The surface covered by the binder lies toward the C-terminal end of the target, where strands, short helices and loops meet. The target is a LytTR family DNA-binding domain-containing protein from Agathobaculum sp.

Target sequence: MHIKILLEPLEGEVEVVIRGRMDDPLVQKLLGACRQVEQARRLFLYRDGRAFLCDYTEVDWFEARGGGVTAHMKGEELEAKCRLHELAEAAASRGFVQISKGLLVNVSQIRSVSAAFSGNYLAELKDGKTTLVISRKYVKSFRSYVMEVL

The starting design was an 83-residue helical minibinder: EFKVEANMNDKEAIKLAKALLKAYGKIIKKKDGDDDDDADDALEELGILFLNFQFLVQENPGKFSSEFIALFRFLRSLLKAAQ

In silico complex, binder last:
């Protein structure tokens, strides 16, 4: 199996090109892995009794609120019908990191961080109007995640 | 593959790199002869500056020269050594 990696500094969709015979077991295994990755890029979010299939990249942050989890998406709020820790595990490969007991943020949507009272940090989001608190207990794991992902 | 627009953002990146080096110098100076609390504050300041520097680089993909990326990696190794 030959692997060719083409690194592109510009924005764009990730492409996977598989060349081989369709009946090759390795080709079938690679296709299966690609399908799993494609399915893991999306989640169901809910509003007004309707289900929406959304890409993780469209979510700015998740918030545990009132016994449920809210997804914040470009000024809209949708409900995630799962627990925050389940989202944290599923979304870790999608650029999300937990920053407090009840907050999970998309790192690509953070503009800057600053020190706050009692060892907390503040994360200013790119929307220019949202500021999230990074709790002191999560600061080290947040820093490690950002350094590793970026 | 190249990086003309990254050079146009270099002024902000150079400003952040200078701030990171200044904070690192405070940490080295404090560790050698000062209180541990001052060293911890300087290390936290450096950590925050490094995070903001990473966000700047991430927001500007392909905009930074290879020399600048090398400086970024060097600053990261200094931060790890100071922890």
């Amino acid at each position: 199996m030959h692997i060719k990696i083409l690194l592109e500094p510009l924005e764009g969709e990730v492409e996977v090109v598989i060349r081989g015979r369709m009946d090759d077991p390795l080709v079938q295994k690679l296709l299966g892995a690609c399908r799993q990755v494609e399915q893991a890029r999306r989640l169901f979010l809910y509003r007004d009794g309707r289900a929406f299939l959304c890409d993780y990249t469209e979510v700015d942050w998740f918030e545990a609120r009132g016994g449920g989890v809210t997804a914040h998406m470009k000024g809209e709020e949708l409900e995630a019908k799962c627990r925050l820790h389940e989202l944290a595990e599923a979304a870790a490969s999608r650029g999300f990191v937990q920053i407090s007991k009840g907050l999970l943020v998309n790192v690509s949507q953070i503009r800057s961080v600053s020190a706050a009272f009692s060892g907390n940090y503040l994360a200013e989001l790119k929307d220019g109007k949202t500021t999230l608190v990074i709790s002191r207990k999560y600061v080290k794991s947040f820093r490690s995640y950002v350094m590793e992902v970026l | 593959e190249f990086k003309v627009e990254a050079n146009m953002n270099d002024k902000e990146a150079i400003k952040l790199a200078k701030a990171l080096l200044k904070a690192y110098g405070k940490i080295i100076k404090k560790k050698d002869g000062d209180d541990d609390d001052d060293a911890d504050d300087a290390l936290e300041e450096l950590g925050i500056l490094f995070l903001n520097f990473q966000f700047l680089v991430q927001e500007n993909p392909g905009k930074f020269s290879s020399e600048f990326i090398a400086l970024f990696r060097f600053l990261r190794s200094l931060l790890k050594a100071a922890q």

All structures and changes in binding were computed, and none was confirmed by measurement. Residues numbered above 100 are the target's, and the rest are the binder's. Each variant was made from, and compared with, the best design up to that point, called the parent sequence.

The starting design could not be placed reliably on the target, so its residues had no assignable partners. I48P/F50R/F55L/Q58L changed its second helix and seemed, in the prediction, to disfavor complex formation. The variant could not be placed either, though a mid-helix proline may have disturbed the fold.

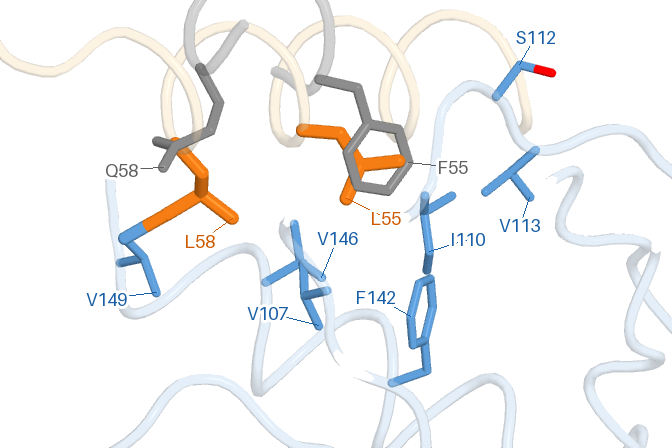
F55L and Q58L near target V107, I110, S112 and V113, with old side chains gray, new ones orange and target residues blue. Each close-up shows one of several predicted models, with close polar atoms joined by dashes; the text goes by what most predictions agree on, which may be fewer bonds.

I48A/E59A/P61L/L79D reached across the second helix, the following loop and the third helix, again with no known contacts. The prediction was a worse binder. Its position remained uncertain, leaving no contacts to explain the decline.

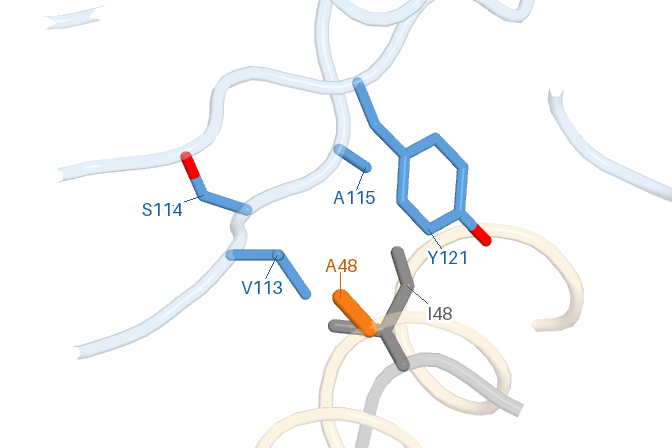
I48A beside target V113, S114, A115 and Y121.

L51F/N52H/F55L/Q83M altered the middle of the second helix and the binder's C-terminus. With these edits in the binder, predicted affinity fell. Exchanging leucine and phenylalanine between positions 51 and 55 came with no credible binding mode.

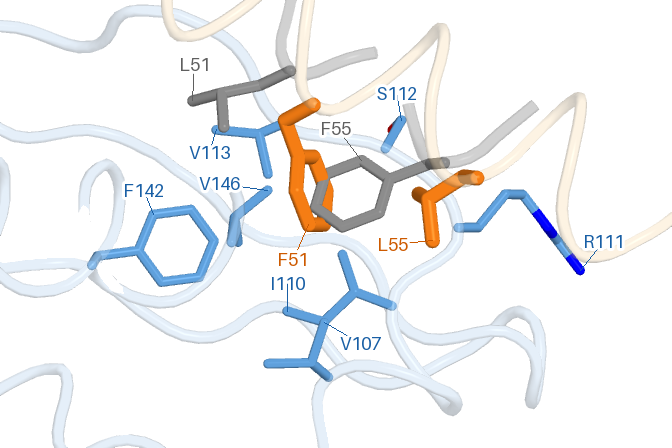
L51F and F55L with target I110, V113, F142 and V146.

E44W/I48V/L51N/Q83R changed successive turns of the second helix, plus the terminal residue. The model suggested that this might render the binder less potent. Asparagine removed hydrophobic surface at 51, but without a settled complex the cause was unclear.

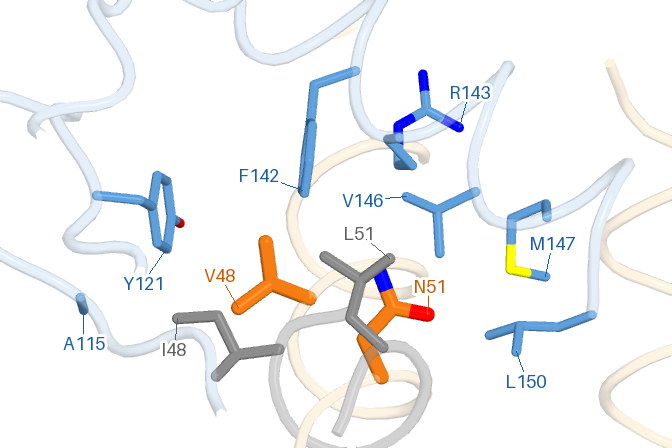
L51N and I48V with target A115, Y121, F142 and R143.

G47A/Q54F added a methyl group and an aromatic ring to the second helix of the same unplaced design. Introduced together, they produced essentially no net change in predicted binding. No dependable interface appeared, and the starting design remained the parent sequence.

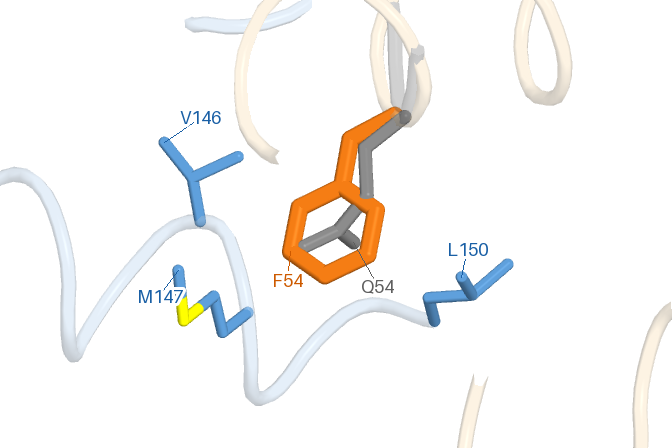
Q54F near target V146, M147 and L150.

A6P/N7D/F50W/K80I combined edits in an early loop with one each in the second and third helices, all at sites with no established partners. In the prediction, it strongly favored complex formation, and it became the parent sequence. The binder now had a defined position. W50 lay against the target helix at V146 and M147, and I80 against M147 and E148, while P6 and D7 made no persistent contact. A broader ring and a hydrophobic replacement for lysine plausibly suited this largely nonpolar patch, although no edit was tested alone.

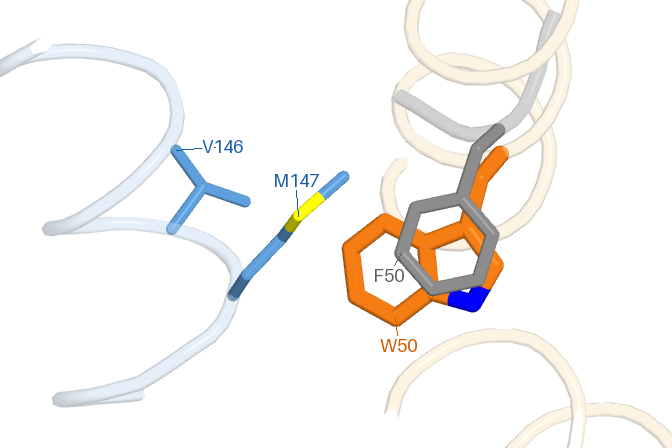
F50W against target V146 and M147.

Next came A23R/Q54F. A23, in the first helix, had no lasting target contact, and Q54 rested on V146. The result was a predicted better binder, and both edits were carried forward. R23 stayed off the interface, whereas F54 kept V146 and reached L150. Covering those aliphatic side chains with a ring was the likelier source of the gain. Q54F had brought no evident benefit alongside G47A, perhaps because that binder had no settled interface to extend.

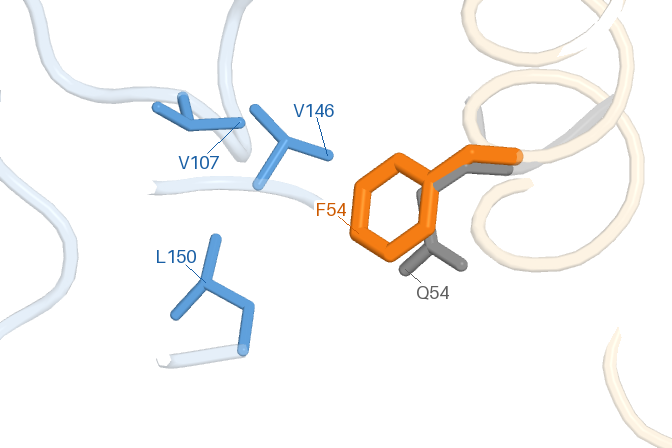
Q54F with target V107, V146 and L150.

In G47Q/W50F/F54Q/F74E, G47 had grazed R143, W50 had covered V146 and M147, F54 had covered V146 and L150, and F74 had no steady partner. When these edits went in, predicted affinity fell. Q47 hydrogen-bonded to R143, and Q54 to the V146 backbone while retaining its neighbors. But F50 held only M147, and although F55 picked up V146, I80 lost M147 and E148. The new hydrogen bonds apparently did not repay the reduced hydrophobic cover, and E74 may also have destabilized the binder's own fold.

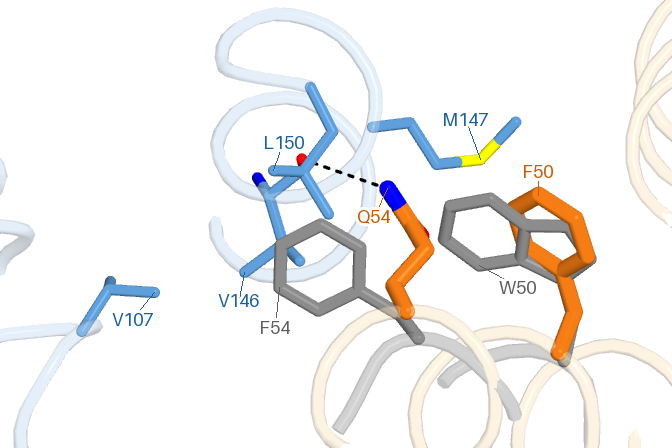
F54Q and W50F with target V107, V146, M147 and L150.

Among the residues changed by N9S/D10N/E59A/G62K, only E59 engaged the target, through a salt bridge to K126 in a loop. The prediction left the binder about equally potent, and the parent sequence stayed. A59 merely brushed K126, I48 lost V113, and the other new residues made no steady contact. The salt bridge therefore seemed dispensable, as solvent-exposed ion pairs often are.

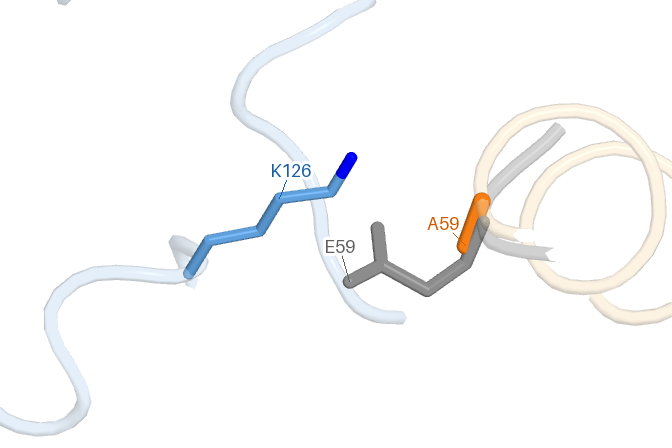
E59A beside target K126.

L51Y/F54M/E59A/R76K again removed that bridge. It also replaced L51, nestled among V113, F142, R143 and V146; F54, on V146 and L150; and R76, which lay along M147 and hydrogen-bonded to its backbone. These edits produced a large loss in predicted binding. Y51 kept F142 and R143 but traded V113 and V146 for Y121, and M54 only skimmed V107 and V146. I48 lost V113, and I80 lost both its partners. Since K76 preserved the arginine's contacts and E59A had been tolerated before, the likely trouble was a bulky, polar-tipped tyrosine in the leucine's seat, together with the missing ring at 54.

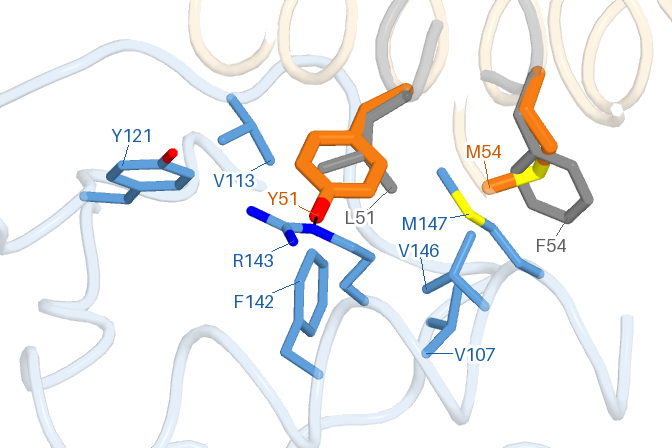
L51Y and F54M among target V113, Y121, F142, R143 and V146.

D40N/G47A/L56A/E59D lay wholly in the second helix, where D40 and L56 had no regular partners, G47 grazed R143 and E59 paired with K126. It seemed to favor complex formation in the model and became the parent sequence. A47 lightly touched Y121, R143 and M147, D59 kept the salt bridge, and Q58 gained a hydrogen bond to the V107 backbone. N40 and A56 stayed off the target. Alanine may have steadied the helix and filled a small gap, but the gain belonged to the set as a whole.

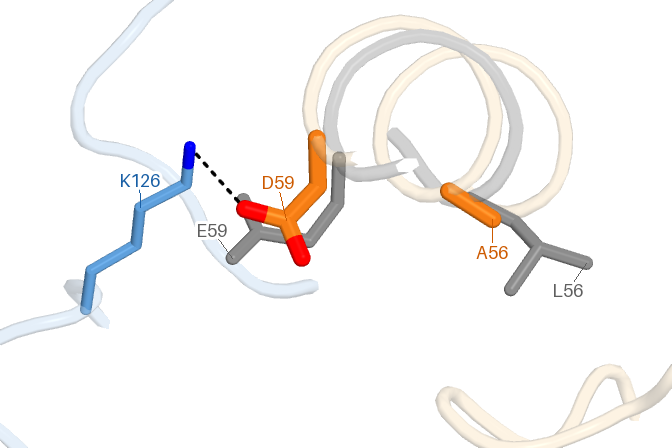
E59D and L56A, with target K126.

E44Q/N52R changed two polar contacts. E44 had lain against Y121, hydrogen-bonded to it and formed a salt bridge with R143. N52 had rested on S112 and hydrogen-bonded to the strand backbone at V113. The prediction was a worse binder. Q44 kept only a glancing contact with Y121, and R52 retained the backbone bond but left S112. Losing the carboxylate probably mattered, since an amide cannot balance the arginine's charge, though R52 may have contributed.

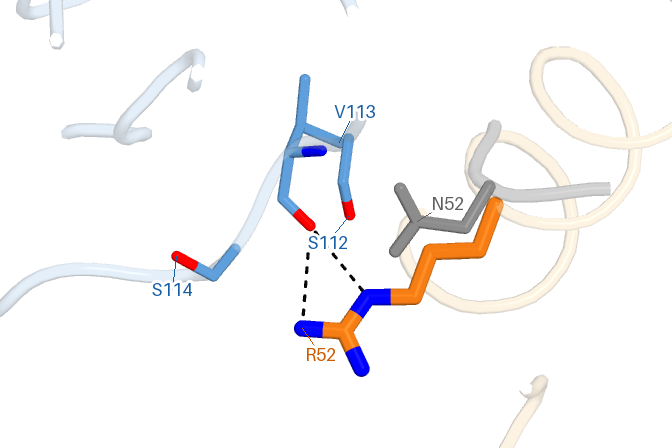
N52R along target S112, V113 and S114.

L43D/A47Q/W50Y/L79S replaced L43, which had no steady target contact, along with A47 near R143, W50 on V146 and M147, and L79 on M147. With these edits in place, predicted affinity fell. Q47 again hydrogen-bonded to R143, but the E44 salt bridge to that arginine disappeared, suggesting competition. Y50 lost V146, and R76 no longer lay along M147, although S79 still did. New hydrogen bonds from Q83 to S144 and E148, and a contact from F55 to V107, evidently did not compensate.

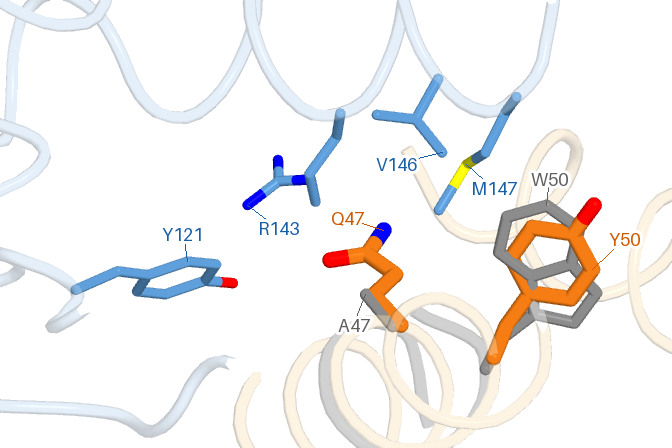
A47Q and W50Y with target Y121, R143, V146 and M147.

E44S/L51M/R73Y/L79A changed the glutamate holding Y121 and R143, the central leucine, the noncontacting R73 and the leucine on M147. The model suggested that it might render the binder less potent. M51 kept the leucine's partners and added Y121 and M147, and F55 reached V107. However, S44 lost hold of the target and A79 scarcely reached M147. Those shortened side chains offered the simplest explanation, so methionine's own effect remained uncertain.

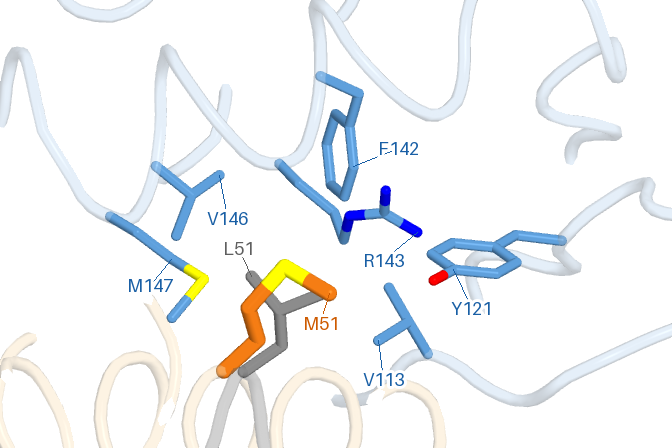
L51M among target V113, Y121, F142, R143, V146 and M147.

In L43Q/F55R/R73F/R76M, L43 and R73 had no stable target contacts, F55 had stretched across I110, R111, S112 and V113, and R76 had held the M147 backbone. Introduced into the parent sequence, the edits produced a large predicted loss in binding. The binder could no longer be positioned reliably. Putting a charge where the ring had covered I110 and V113, close to R111, was a plausible cause, as was methionine's inability to donate the hydrogen bond at 76.

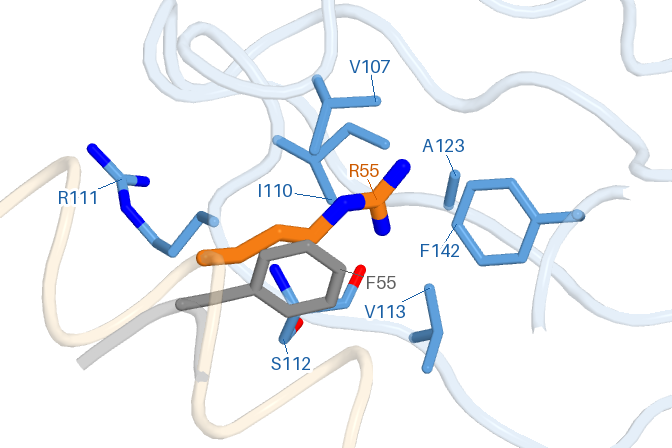
F55R, with the variant laid onto the earlier design's pose, near target I110, R111, S112 and V113.

D41K/A47K/W50F/R73N changed the noncontacting D41 and R73, the alanine beside R143 and the tryptophan spanning V146 and M147. It seemed, in the prediction, to disfavor complex formation. K41 and N73 stayed clear of the target, and F55 gained V107. K47 pressed against R143, bringing like charges together, and F50 once more lacked V146. Repulsion and the smaller ring probably both counted.

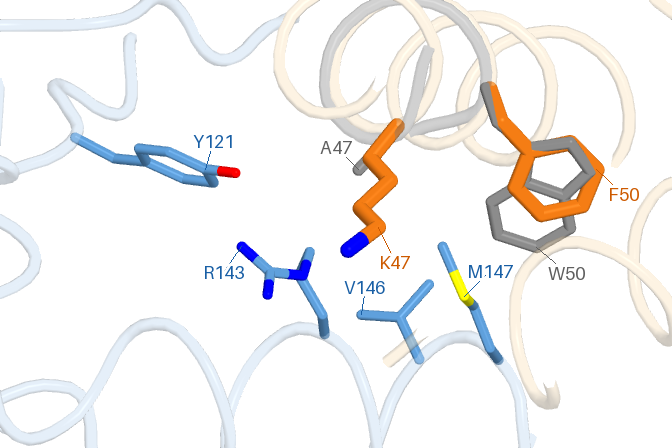
A47K and W50F with target Y121, R143, V146 and M147.

The best design thus carried A6P/N7D/F50W/K80I, A23R/Q54F and D40N/G47A/L56A/E59D. It had a confidently modelled interface and was predicted to bind far better than the start.

Final sequence: EFKVEPDMNDKEAIKLAKALLKRYGKIIKKKDGDDDDDANDALEELAILWLNFFFAVQDNPGKFSSEFIALFRFLRSLLIAAQ

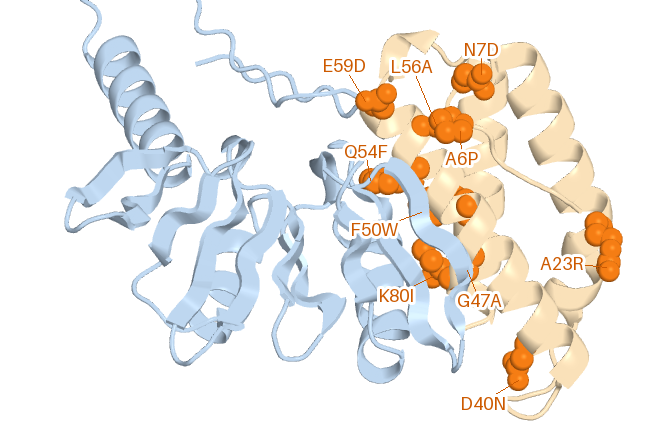
The whole final complex, with the target pale blue, the binder pale orange and side chains that differ from the start as orange spheres.

For this target, the predictions favored a hydrophobic face on the binder's second helix, bridging the target's strand and helix. I48 covered V113 through A115 and Y121, L51 sat between V113 and F142, R143 and V146, and F55 lay across I110 through V113. Tryptophan at 50 spanned V146 and M147 where smaller rings did not, and phenylalanine at 54 covered V146 and L150. From the third helix, L79 and I80 added nonpolar cover around M147.

Around that core, the favored arrangement had glutamate at 44 for Y121 and R143, a small alanine at 47, and backbone hydrogen bonds from N52 to V113, Q58 to V107 and R76 to M147. An acid at 59 for K126 appeared optional. The predictions argued against long or positive side chains at 47, smaller rings at 50, tyrosine at 51, arginine at 55, and trading hydrophobic cover for extra hydrogen bonds. Each of these preferences was inferred from edits made in combination.